# Fitting a nanobody to a retroviral-like aspartic protease

How does a binder cover greasy side chains without stranding the charges beside them? This site on a retroviral-like aspartic protease mixes tyrosines, isoleucines and prolines with charged residues and exposed loop backbone. Burying nonpolar surface is generally favorable, but polar groups that lose their water need new partners.

Target sequence: MVRVEKRIKAHKDGRILEATALFDTEKRRSYFSKEFAEKIGYEPYKEPKEVPLAVKGEYGKLIGDTTVYIEVEGYILPEREAIGVIEGLRVDAIIGLNMMESYGIYIENDEIKFRHIPPTSMII

Starting nanobody: EVQLVESGGGLVQPGRSLTLSCAASGFIPGINNMGWYRQAPGKQRELVAAILDRTPIYADSVKGRFTISRDNAKNSIYLQMNSLRPEDTALYYCAAYDSSSRETYWGQGTQVTVSS

Predicted starting complex, target first:
């Protein structure tokens, strides 16, 4: 099990908000909590959807999405990210495997590292 | 081959101004993000300012003093730095992202030193 909590920044329409993010290799996708998403702004869905959150068995209630740039360790990740909004998260954000692989982010000795500086989008 | 070349650094007194320039030396058809980072000796590199799509953003430490701008015809960005302080002393790097190639380009840096 490899995961670490770090502060990140979300950039939307010139606004910058800090979040506590869980970087978690056992989550397939990346999410904001409802509470954080309300601060940064999100598009609610008419009908909430159940979605899997991990490789096996864990589900969350997806209530909307938002599009942001994410800043990690002082670097703005180069692409806009569509981030789902999940009710009931214990942290402001989850940075899952989708983003970690896309930007070459990995965890080493409880620290966030990049395979390339500045971070670039990796084609898989 | 595309190269980013920074210029405009130098030694200046506190309270003075500098303009940094960053020019691309080749064709980059899909640039959507450009920006400036800086690194002081013994410190981590940090964002200074960037244009994300068309929206300028600034680190809190430089808001109101620095202005980023872009000239698409010249494939260039600029950083106007006003009211310089000793803590702005750093090596300033230009970076650009080309979404069509999914490549990030990085300059070699230009030194800014603010000292009495």
């Amino acid at each position: 099990m490899v995961r670490v909590e770090k502060r990140i920044k979300a950039h939307k329409d010139g606004r910058i908000l800090e979040a506590t993010a869980l970087f978690d290799t056992e989550k397939r996708r990346s999410y904001f909590s409802k509470e954080f998403a309300e601060k940064i702004g999100y598009e609610p869905y008419k009908e909430p959807k159940e979605v899997p959150l991990a490789v096996k068995g864990e589900y969350g209630k997806l209530i909307g999405d938002t599009t942001v740039y994410i800043e990690v360790e002082g670097y703005i990740l180069p692409e806009r990210e569509a981030i789902g909004v999940i009710e009931g998260l214990r942290v402001d954000a989850i940075i899952g495997l989708n983003m970690m692989e896309s930007y070459g982010i990995y965890i080493e000795n409880d620290e966030i590292k990049f395979r390339h500086i500045p971070p670039t989008s990796m084609i898989i | 081959e595309v190269q980013l070349v920074e210029s405009g650094g130098g030694l200046v007194q506190p309270g003075r101004s500098l303009t940094l320039s960053c020019a691309a030396s080749g064709f980059i058809p899909g640039i959507n993000n450009m920006g400036w980072y800086r690194q002081a000796p013994g410190k981590q590199r940090e964002l200074v300012a960037a244009i994300l799509d068309r929206t300028p953003i600034y680190a809190d430490s430089v808001k109101g003093r620095f202005t980023i701008s872009r000239d698409n015809a010249k494939n260039s960005i600029y950083l106007q730095m006003n009211s310089l302080r000793p803590e702005d002393t750093a090596l300033y790097y230009c970076a650009a992202y080309d979404s069509s190639s999914r490549e990030t380009y990085w300059g070699q840096g230009t030194q800014v030193t603010v000292s009495s």

The structures, and whether each change helps, harms or preserves binding, are computed rather than measured. Numbering is sequential along each chain and follows no antibody scheme. Each mutant carries replacements in the nanobody and is compared with the baseline, the best design so far.

## 1. What does D53L/T104A do?

It ranks worse. The binder's Asp53, in CDR2, hydrogen-bonds to target Tyr69 and forms a salt bridge with target Arg80, while Thr104 in CDR3 rests against target Pro118. The mutant cannot be placed reliably, but leucine's side chain could make neither polar contact, a plausible cost.

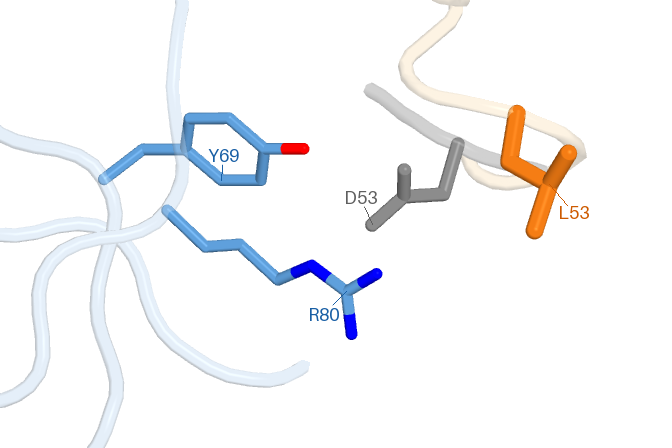
D53L is overlaid on the baseline pose, with the old side chain gray, the new one orange and target Tyr69 and Arg80 blue. These views use one predicted model apiece and draw its polar contacts as dashes; the discussion ignores those that don't recur across predictions.

## 2. How does L52M/Y97K fare?

Computed binding goes down. Leu52 in CDR2 nestles against target His11, Tyr69 and Ile76, while Tyr97 in CDR3 covers target Pro78 and hydrogen-bonds to Glu79. The new pose is uncertain, though flexible chains may fill these spaces less well than a branch and a ring.

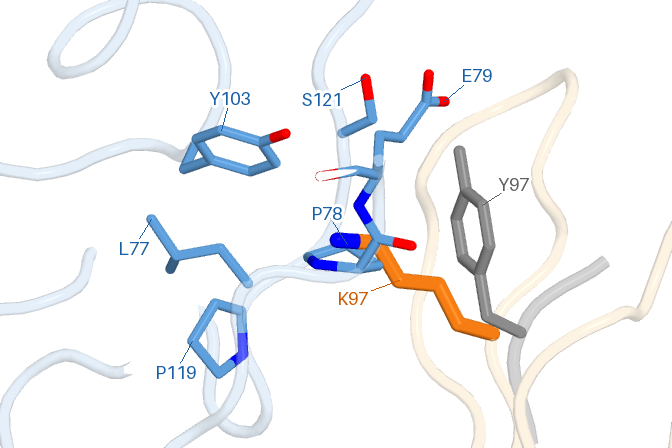
Y97K is overlaid on the baseline pose near target Pro78 and Glu79.

## 3. What comes of N33Y/T55N?

The rank is about the same, and the baseline stays. In CDR1, Asn33 hydrogen-bonds to target Tyr69 and the Pro78 backbone, whereas Tyr33 leans on target Ile76. The binder's Asn32 takes over the backbone bond, and Asn55 in CDR2 sits more snugly against target Gly14, perhaps offsetting lost contacts.

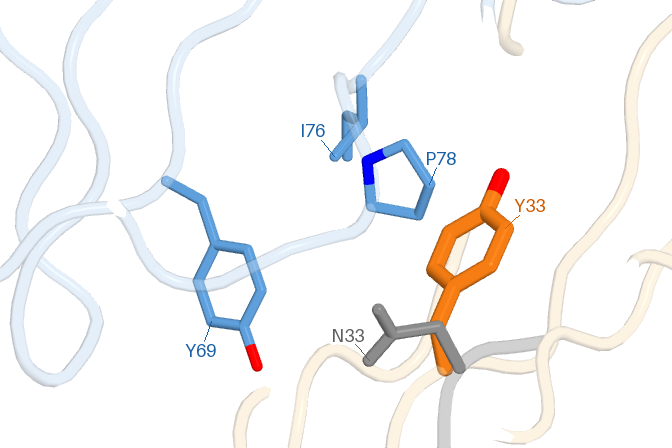
N33Y is shown with target Tyr69, Ile76 and Pro78.

## 4. Where does T55S/R102Y rank?

It ranks worse than the baseline. Binder Thr55 only grazes target Gly14, but Arg102 in CDR3 forms a salt bridge with target Glu79 and hydrogen-bonds to Thr120 and Ser121. Losing arginine's polar reach may matter, although no dependable pose shows what tyrosine does instead.

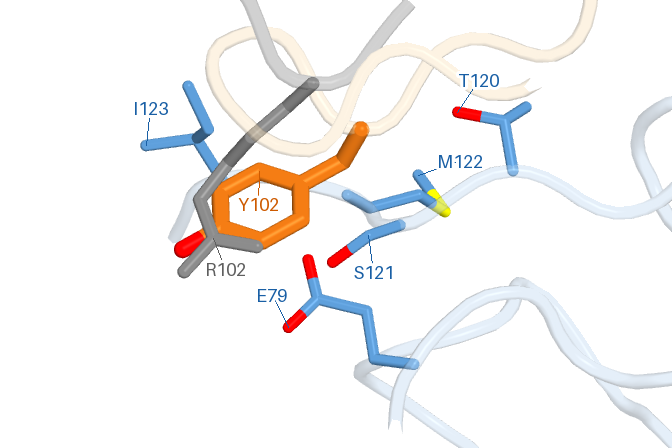
R102Y is overlaid on the baseline pose near target Glu79, Thr120 and Ser121.

## 5. What happens with L52H/D53Y?

Predicted affinity is lower. Both original CDR2 residues lie against target Tyr69, and binder Asp53 also pairs with target Arg80. The mutant's placement is unresolved, but two rings might crowd this spot, and tyrosine lacks the charge for the salt bridge.

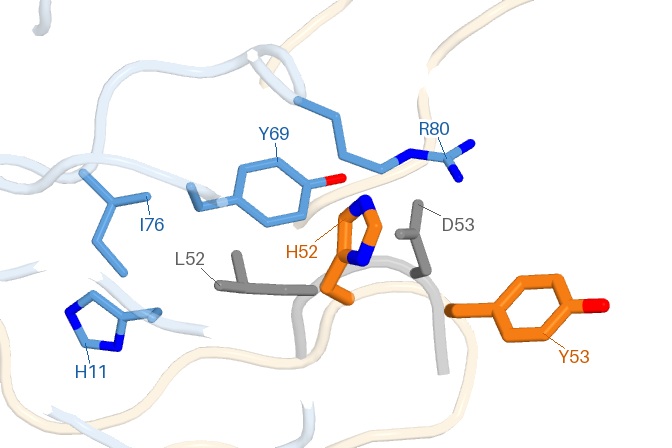
L52H/D53Y is overlaid on the baseline pose near target His11, Tyr69, Ile76 and Arg80.

## 6. How does N33V/I57S compare?

This mutant ranks worse, with no trustworthy pose. Valine cannot supply binder Asn33's hydrogen bonds, and serine has little of the nonpolar surface that Ile57 in CDR2 lays against target Ile76. Either loss could contribute.

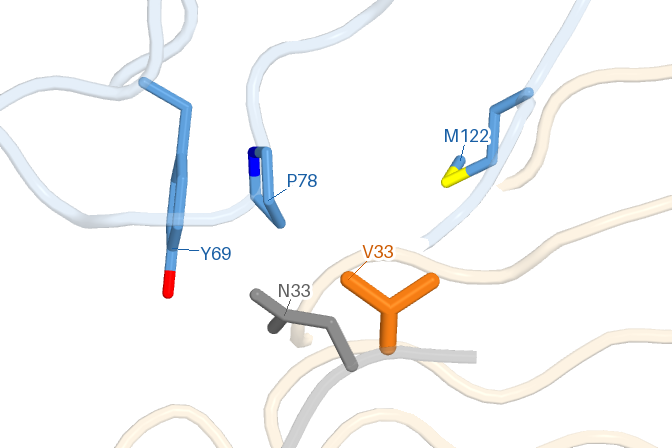
N33V is shown with target Tyr69, Pro78 and Met122.

## 7. What is the effect of I57L/R102Y?

Computed binding drops. Leucine reshapes the binder side chain facing target Ile76, while tyrosine removes the charge that pairs with target Glu79. The new contacts are uncertain. Both mutants containing R102Y fall behind, which casts suspicion on it without isolating it.

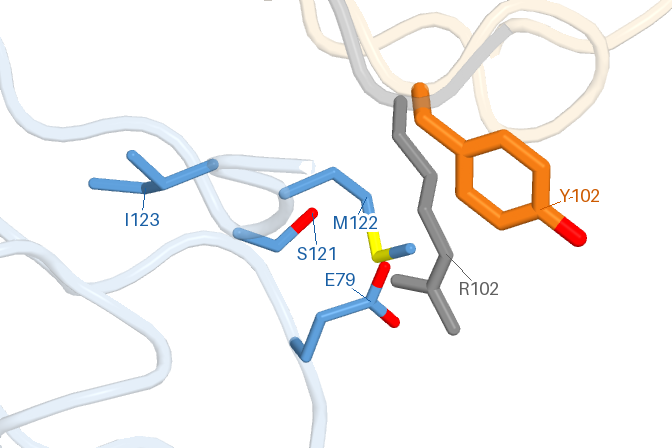
R102Y is shown with target Glu79, Ser121, Met122 and Ile123.

## 8. What does N33I/T104Y do?

It ranks better and becomes the baseline. Binder Ile33 gives up hydrogen bonds for nonpolar contact with target Tyr69 and Pro78, and binder Tyr104 reaches target Pro78 as well as Pro118. The pose shifts, shedding some framework contacts, while binder Asn32 picks up the bond to the Pro78 backbone. The pair may work by covering the proline rings while that backbone keeps a partner.

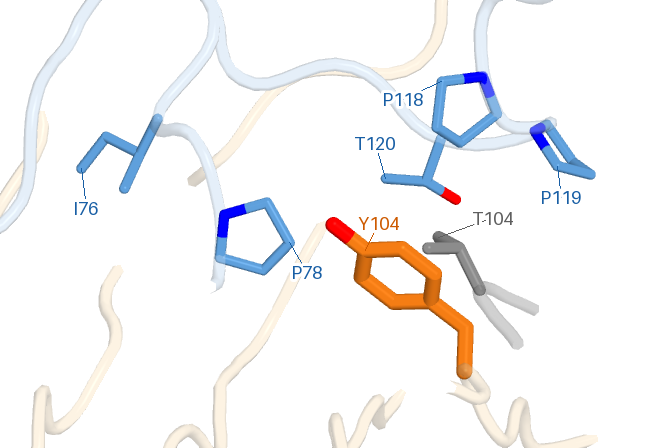
T104Y is shown with target Pro78, Pro118 and Thr120.

## 9. How does N32E/I57V fare?

Predicted affinity is far lower. Asn32 in CDR1 hydrogen-bonds to target Tyr69 and the Pro78 backbone, but Glu32 finds no lasting partner. Binder Val57 loses isoleucine's contact with target Ile76, and the shifted pose breaks binder Asp53's bond to Tyr69. Glutamate's extra length and inability to donate a hydrogen bond may unsettle this network.

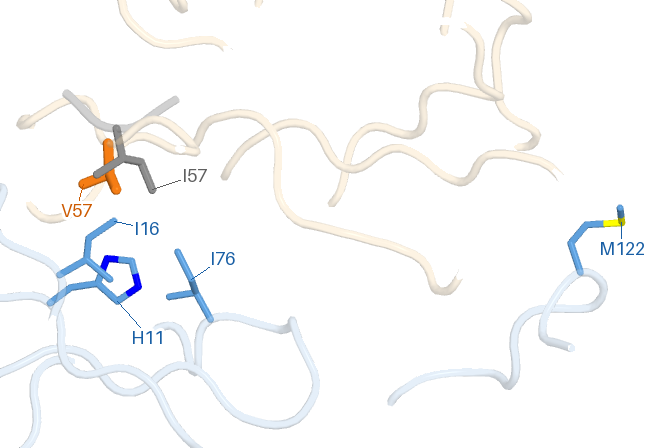
I57V is shown with target His11, Ile16 and Ile76.

## 10. What comes of T55S/D98S?

Computed binding goes up, and both replacements carry forward. Where binder Thr55 merely brushes target Asp13 and Gly14, Ser55 hydrogen-bonds to the Gly14 backbone, which may help. Position 98 in CDR3 has no stable target contact before or after, so contacts cannot explain any part it plays.

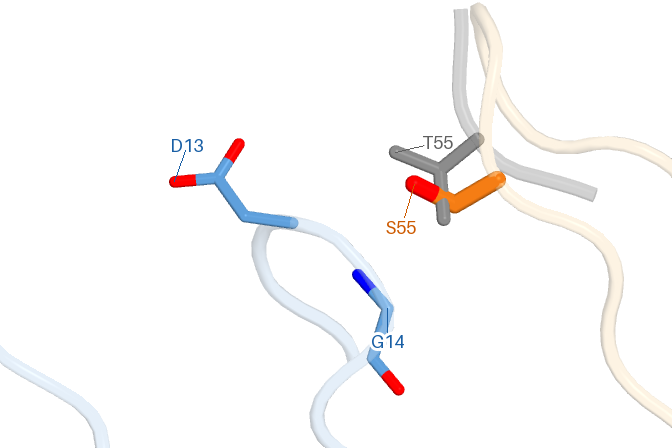
T55S is shown with target Asp13 and Gly14.

## 11. Where does R102L/E103V rank?

It ranks far worse. In CDR3, both arginine and leucine at 102 meet the target only lightly, and neither residue at 103 holds a contact. The pose shifts, however, separating binder Ser55 from target Gly14 and binder Tyr104 from target Thr120. The charged residues may act indirectly, by supporting the loop's shape.

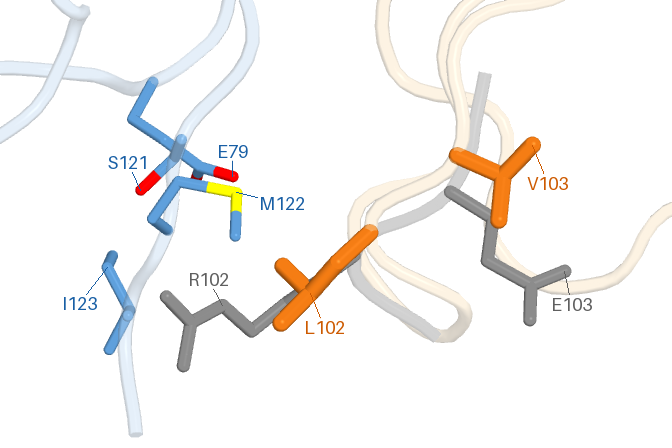
R102L/E103V is shown with target Glu79, Ser121 and Ile123.

## 12. What happens with S55T/Y104T?

Predicted affinity is about unchanged, so the baseline stands. Restoring both threonines removes the bond to target Gly14 and the ring against target Pro118. In a shifted pose, binder Thr104 bonds to the backbone of target Ser121, and binder Tyr97 meets target Met122. These contacts may compensate, suggesting that neither Ser55 nor Tyr104 is indispensable.

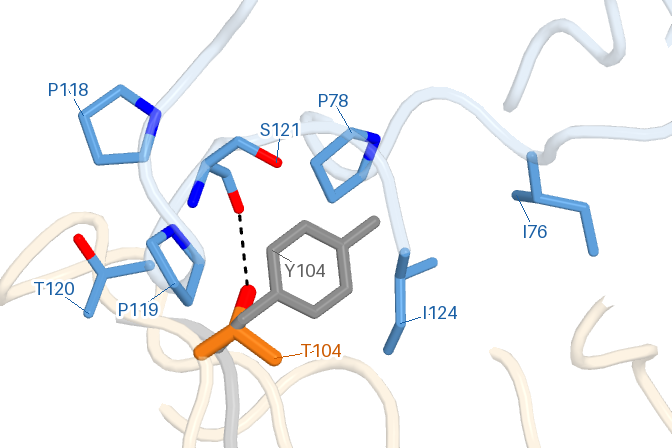
Y104T is shown with target Pro118, Thr120 and Ser121.

## 13. How does R54T/I57V compare?

Predicted affinity is higher, making this the baseline. Position 54 in CDR2 has no persistent target contact in either form. Binder Val57 keeps target His11 but releases Ile76, and framework Tyr37 gains target Pro118. These contacts do not clearly explain the gain, but valine's acceptance here points toward N32E as the problem in mutant 9.

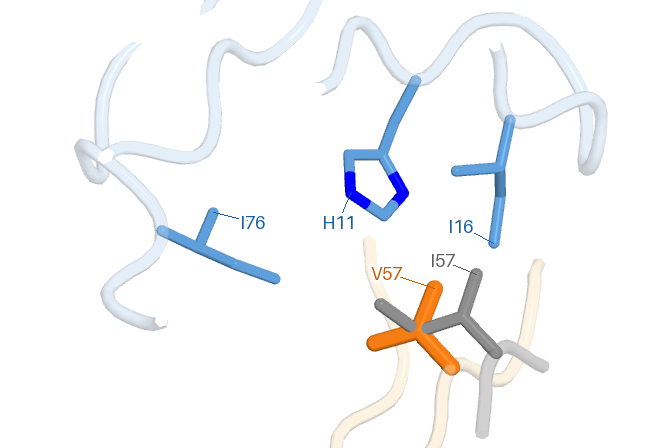
I57V is shown with target His11, Ile16 and Ile76.

## 14. What is the effect of N32R/Y104L?

Computed binding goes down sharply. Binder Arg32 loses asparagine's hydrogen bonds and sits close to target Arg80, where like charges probably repel. Binder Leu104 retains target Thr120 but leaves Pro78 and Pro118, so both replacements may carry a cost.

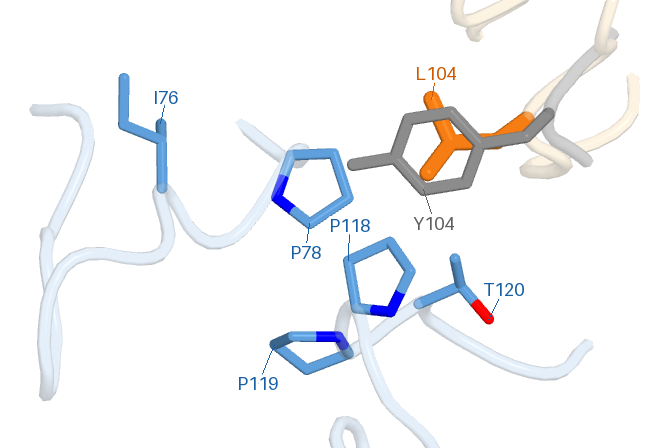
Y104L is shown with target Pro78, Pro118 and Thr120.

## 15. What does I33L/L52F do?

The mutant ranks far worse. Binder Leu33 keeps target Pro78 but loses Tyr69, while binder Phe52 loses target His11. Hydrogen bonds from binder Asn32 to target Tyr69 and from binder Ser55 to target Gly14 also disappear. Both replacements preserve nonpolar character, so shape seems to matter here.

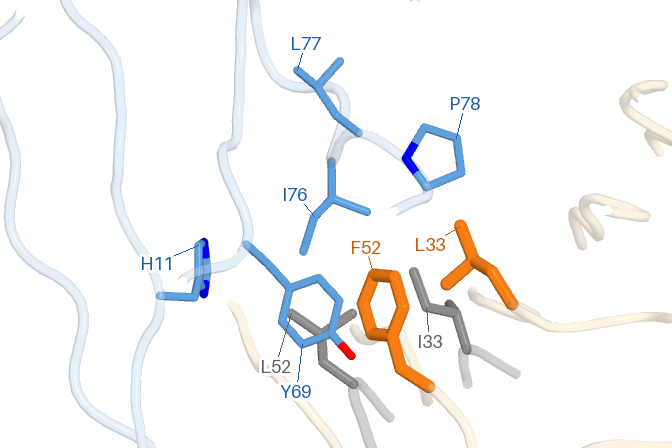
I33L/L52F is shown with target His11, Tyr69, Ile76 and Pro78.

## 16. How does R102K/Y104V fare?

Predicted affinity is lower. Binder Arg102 now lies against target Ile123, and Lys102 trades that for a salt bridge with target Glu79. Binder Val104 meets target Met122 instead of the prolines, and the shifted pose breaks the salt bridge between framework Asp60 and target Lys9. The losses apparently outweigh the new charge pair.

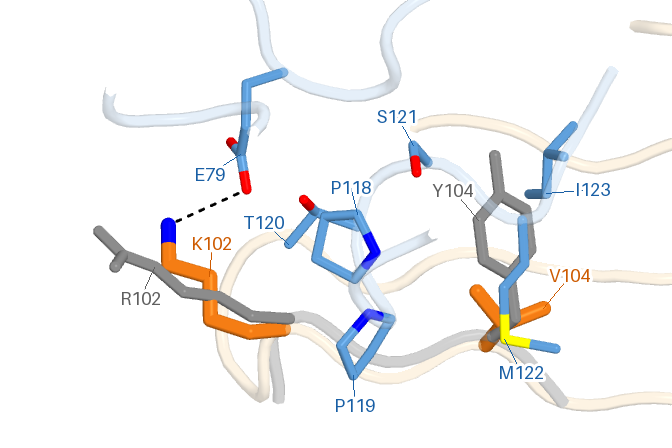
R102K/Y104V is shown with target Glu79, Pro118, Met122 and Ile123.

## 17. What comes of D53I/R102S?

Computed binding falls steeply, and no reliable pose emerges. Isoleucine cannot reproduce binder Asp53's polar contacts with target Tyr69 and Arg80, and serine is probably too short to reach target Ile123 as arginine does.

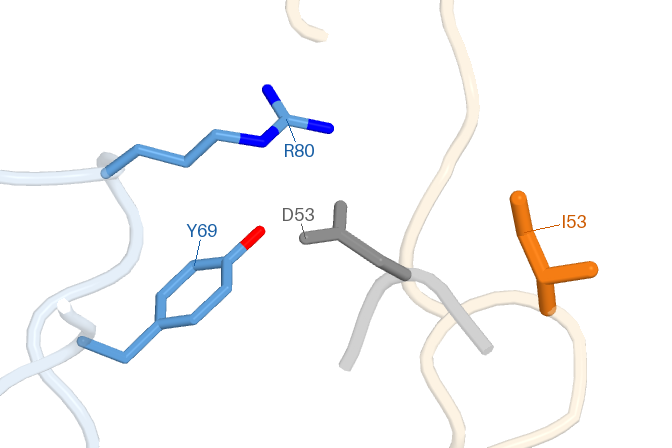
D53I is overlaid on the baseline pose near target Tyr69 and Arg80.

## 18. Where does L52K/R102L rank?

It ranks far worse. Lysine brings a charge to where binder Leu52 fits among target His11, Tyr69 and Ile76, and the arginine beside target Ile123 is gone. Burying that charge could be costly, though the mutant's geometry is uncertain.

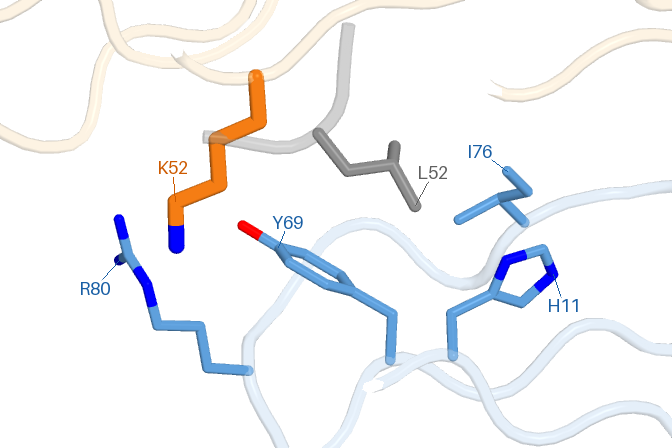
L52K is overlaid on the baseline pose near target His11, Tyr69, Ile76 and Arg80.

## 19. What happens with R102K/Y104L?

Computed binding goes down. Binder Lys102 again pairs with target Glu79, but binder Leu104 only skims target Thr120 and Ile124. Framework Tyr37 and Trp106 both lose target Pro118. As in mutant 16, the salt bridge seems unable to make up for uncovered prolines.

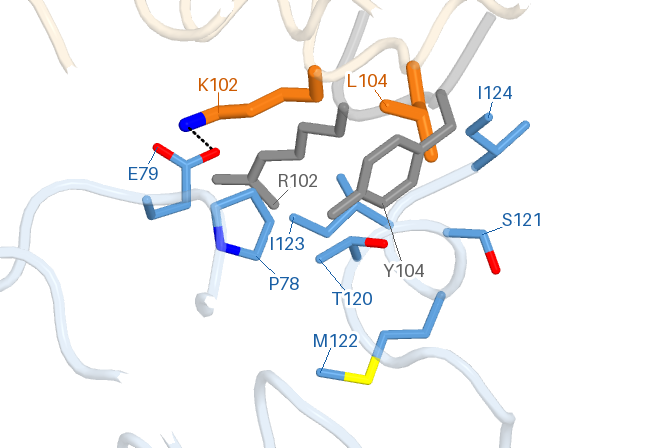
R102K/Y104L is shown with target Pro78, Glu79, Thr120 and Ile124.

## What does this target want from a binder?

The best design overall is mutant 13, which carries N33I/R54T/T55S/I57V/D98S/T104Y. It ranks far better than the start, and its interface is predicted with confidence.

Final nanobody: EVQLVESGGGLVQPGRSLTLSCAASGFIPGINIMGWYRQAPGKQRELVAAILDTSPVYADSVKGRFTISRDNAKNSIYLQMNSLRPEDTALYYCAAYSSSSREYYWGQGTQVTVSS

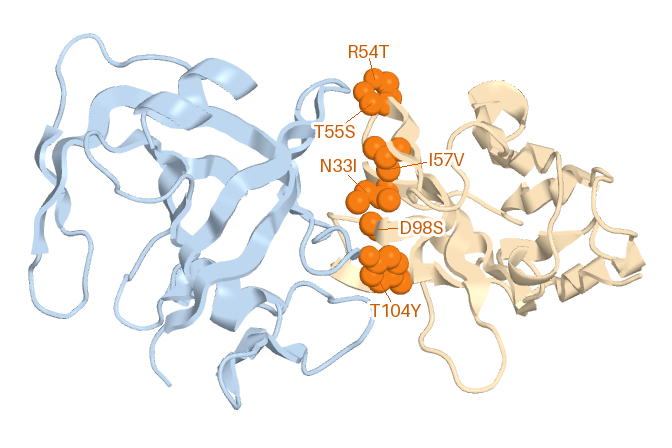
The final complex shows the target in pale blue, the binder in pale orange and the side chains that differ from the start as orange spheres.

Because replacements come in pairs, preferences at single positions are inferences. Around target Tyr69, the predictions favor a closely fitted nonpolar core, binder Ile33 and Leu52, edged by short polar side chains. Binder Asn32 bonds to Tyr69 and the target's Pro78 backbone, while binder Asp53 bonds to Tyr69 and answers the charge of target Arg80. Nearby, the binder's small Ser55 and Val57 suit target Gly14 and His11.

Over target Pro78 and Pro118, the predictions favor aromatic cover from binder Tyr37, Tyr97, Tyr104 and Trp106, although threonine at 104 is tolerated alongside Thr55. They also favor keeping binder Arg102, since every mutant that replaces it ranks worse, even with lysine.

The changes they disfavor in the binder are a charge at 32, loss of the acid at 53, a ring or longer chain at 52, and leucine or valine at 104. A new salt bridge is best weighed against the contacts lost across the rest of the modelled interface.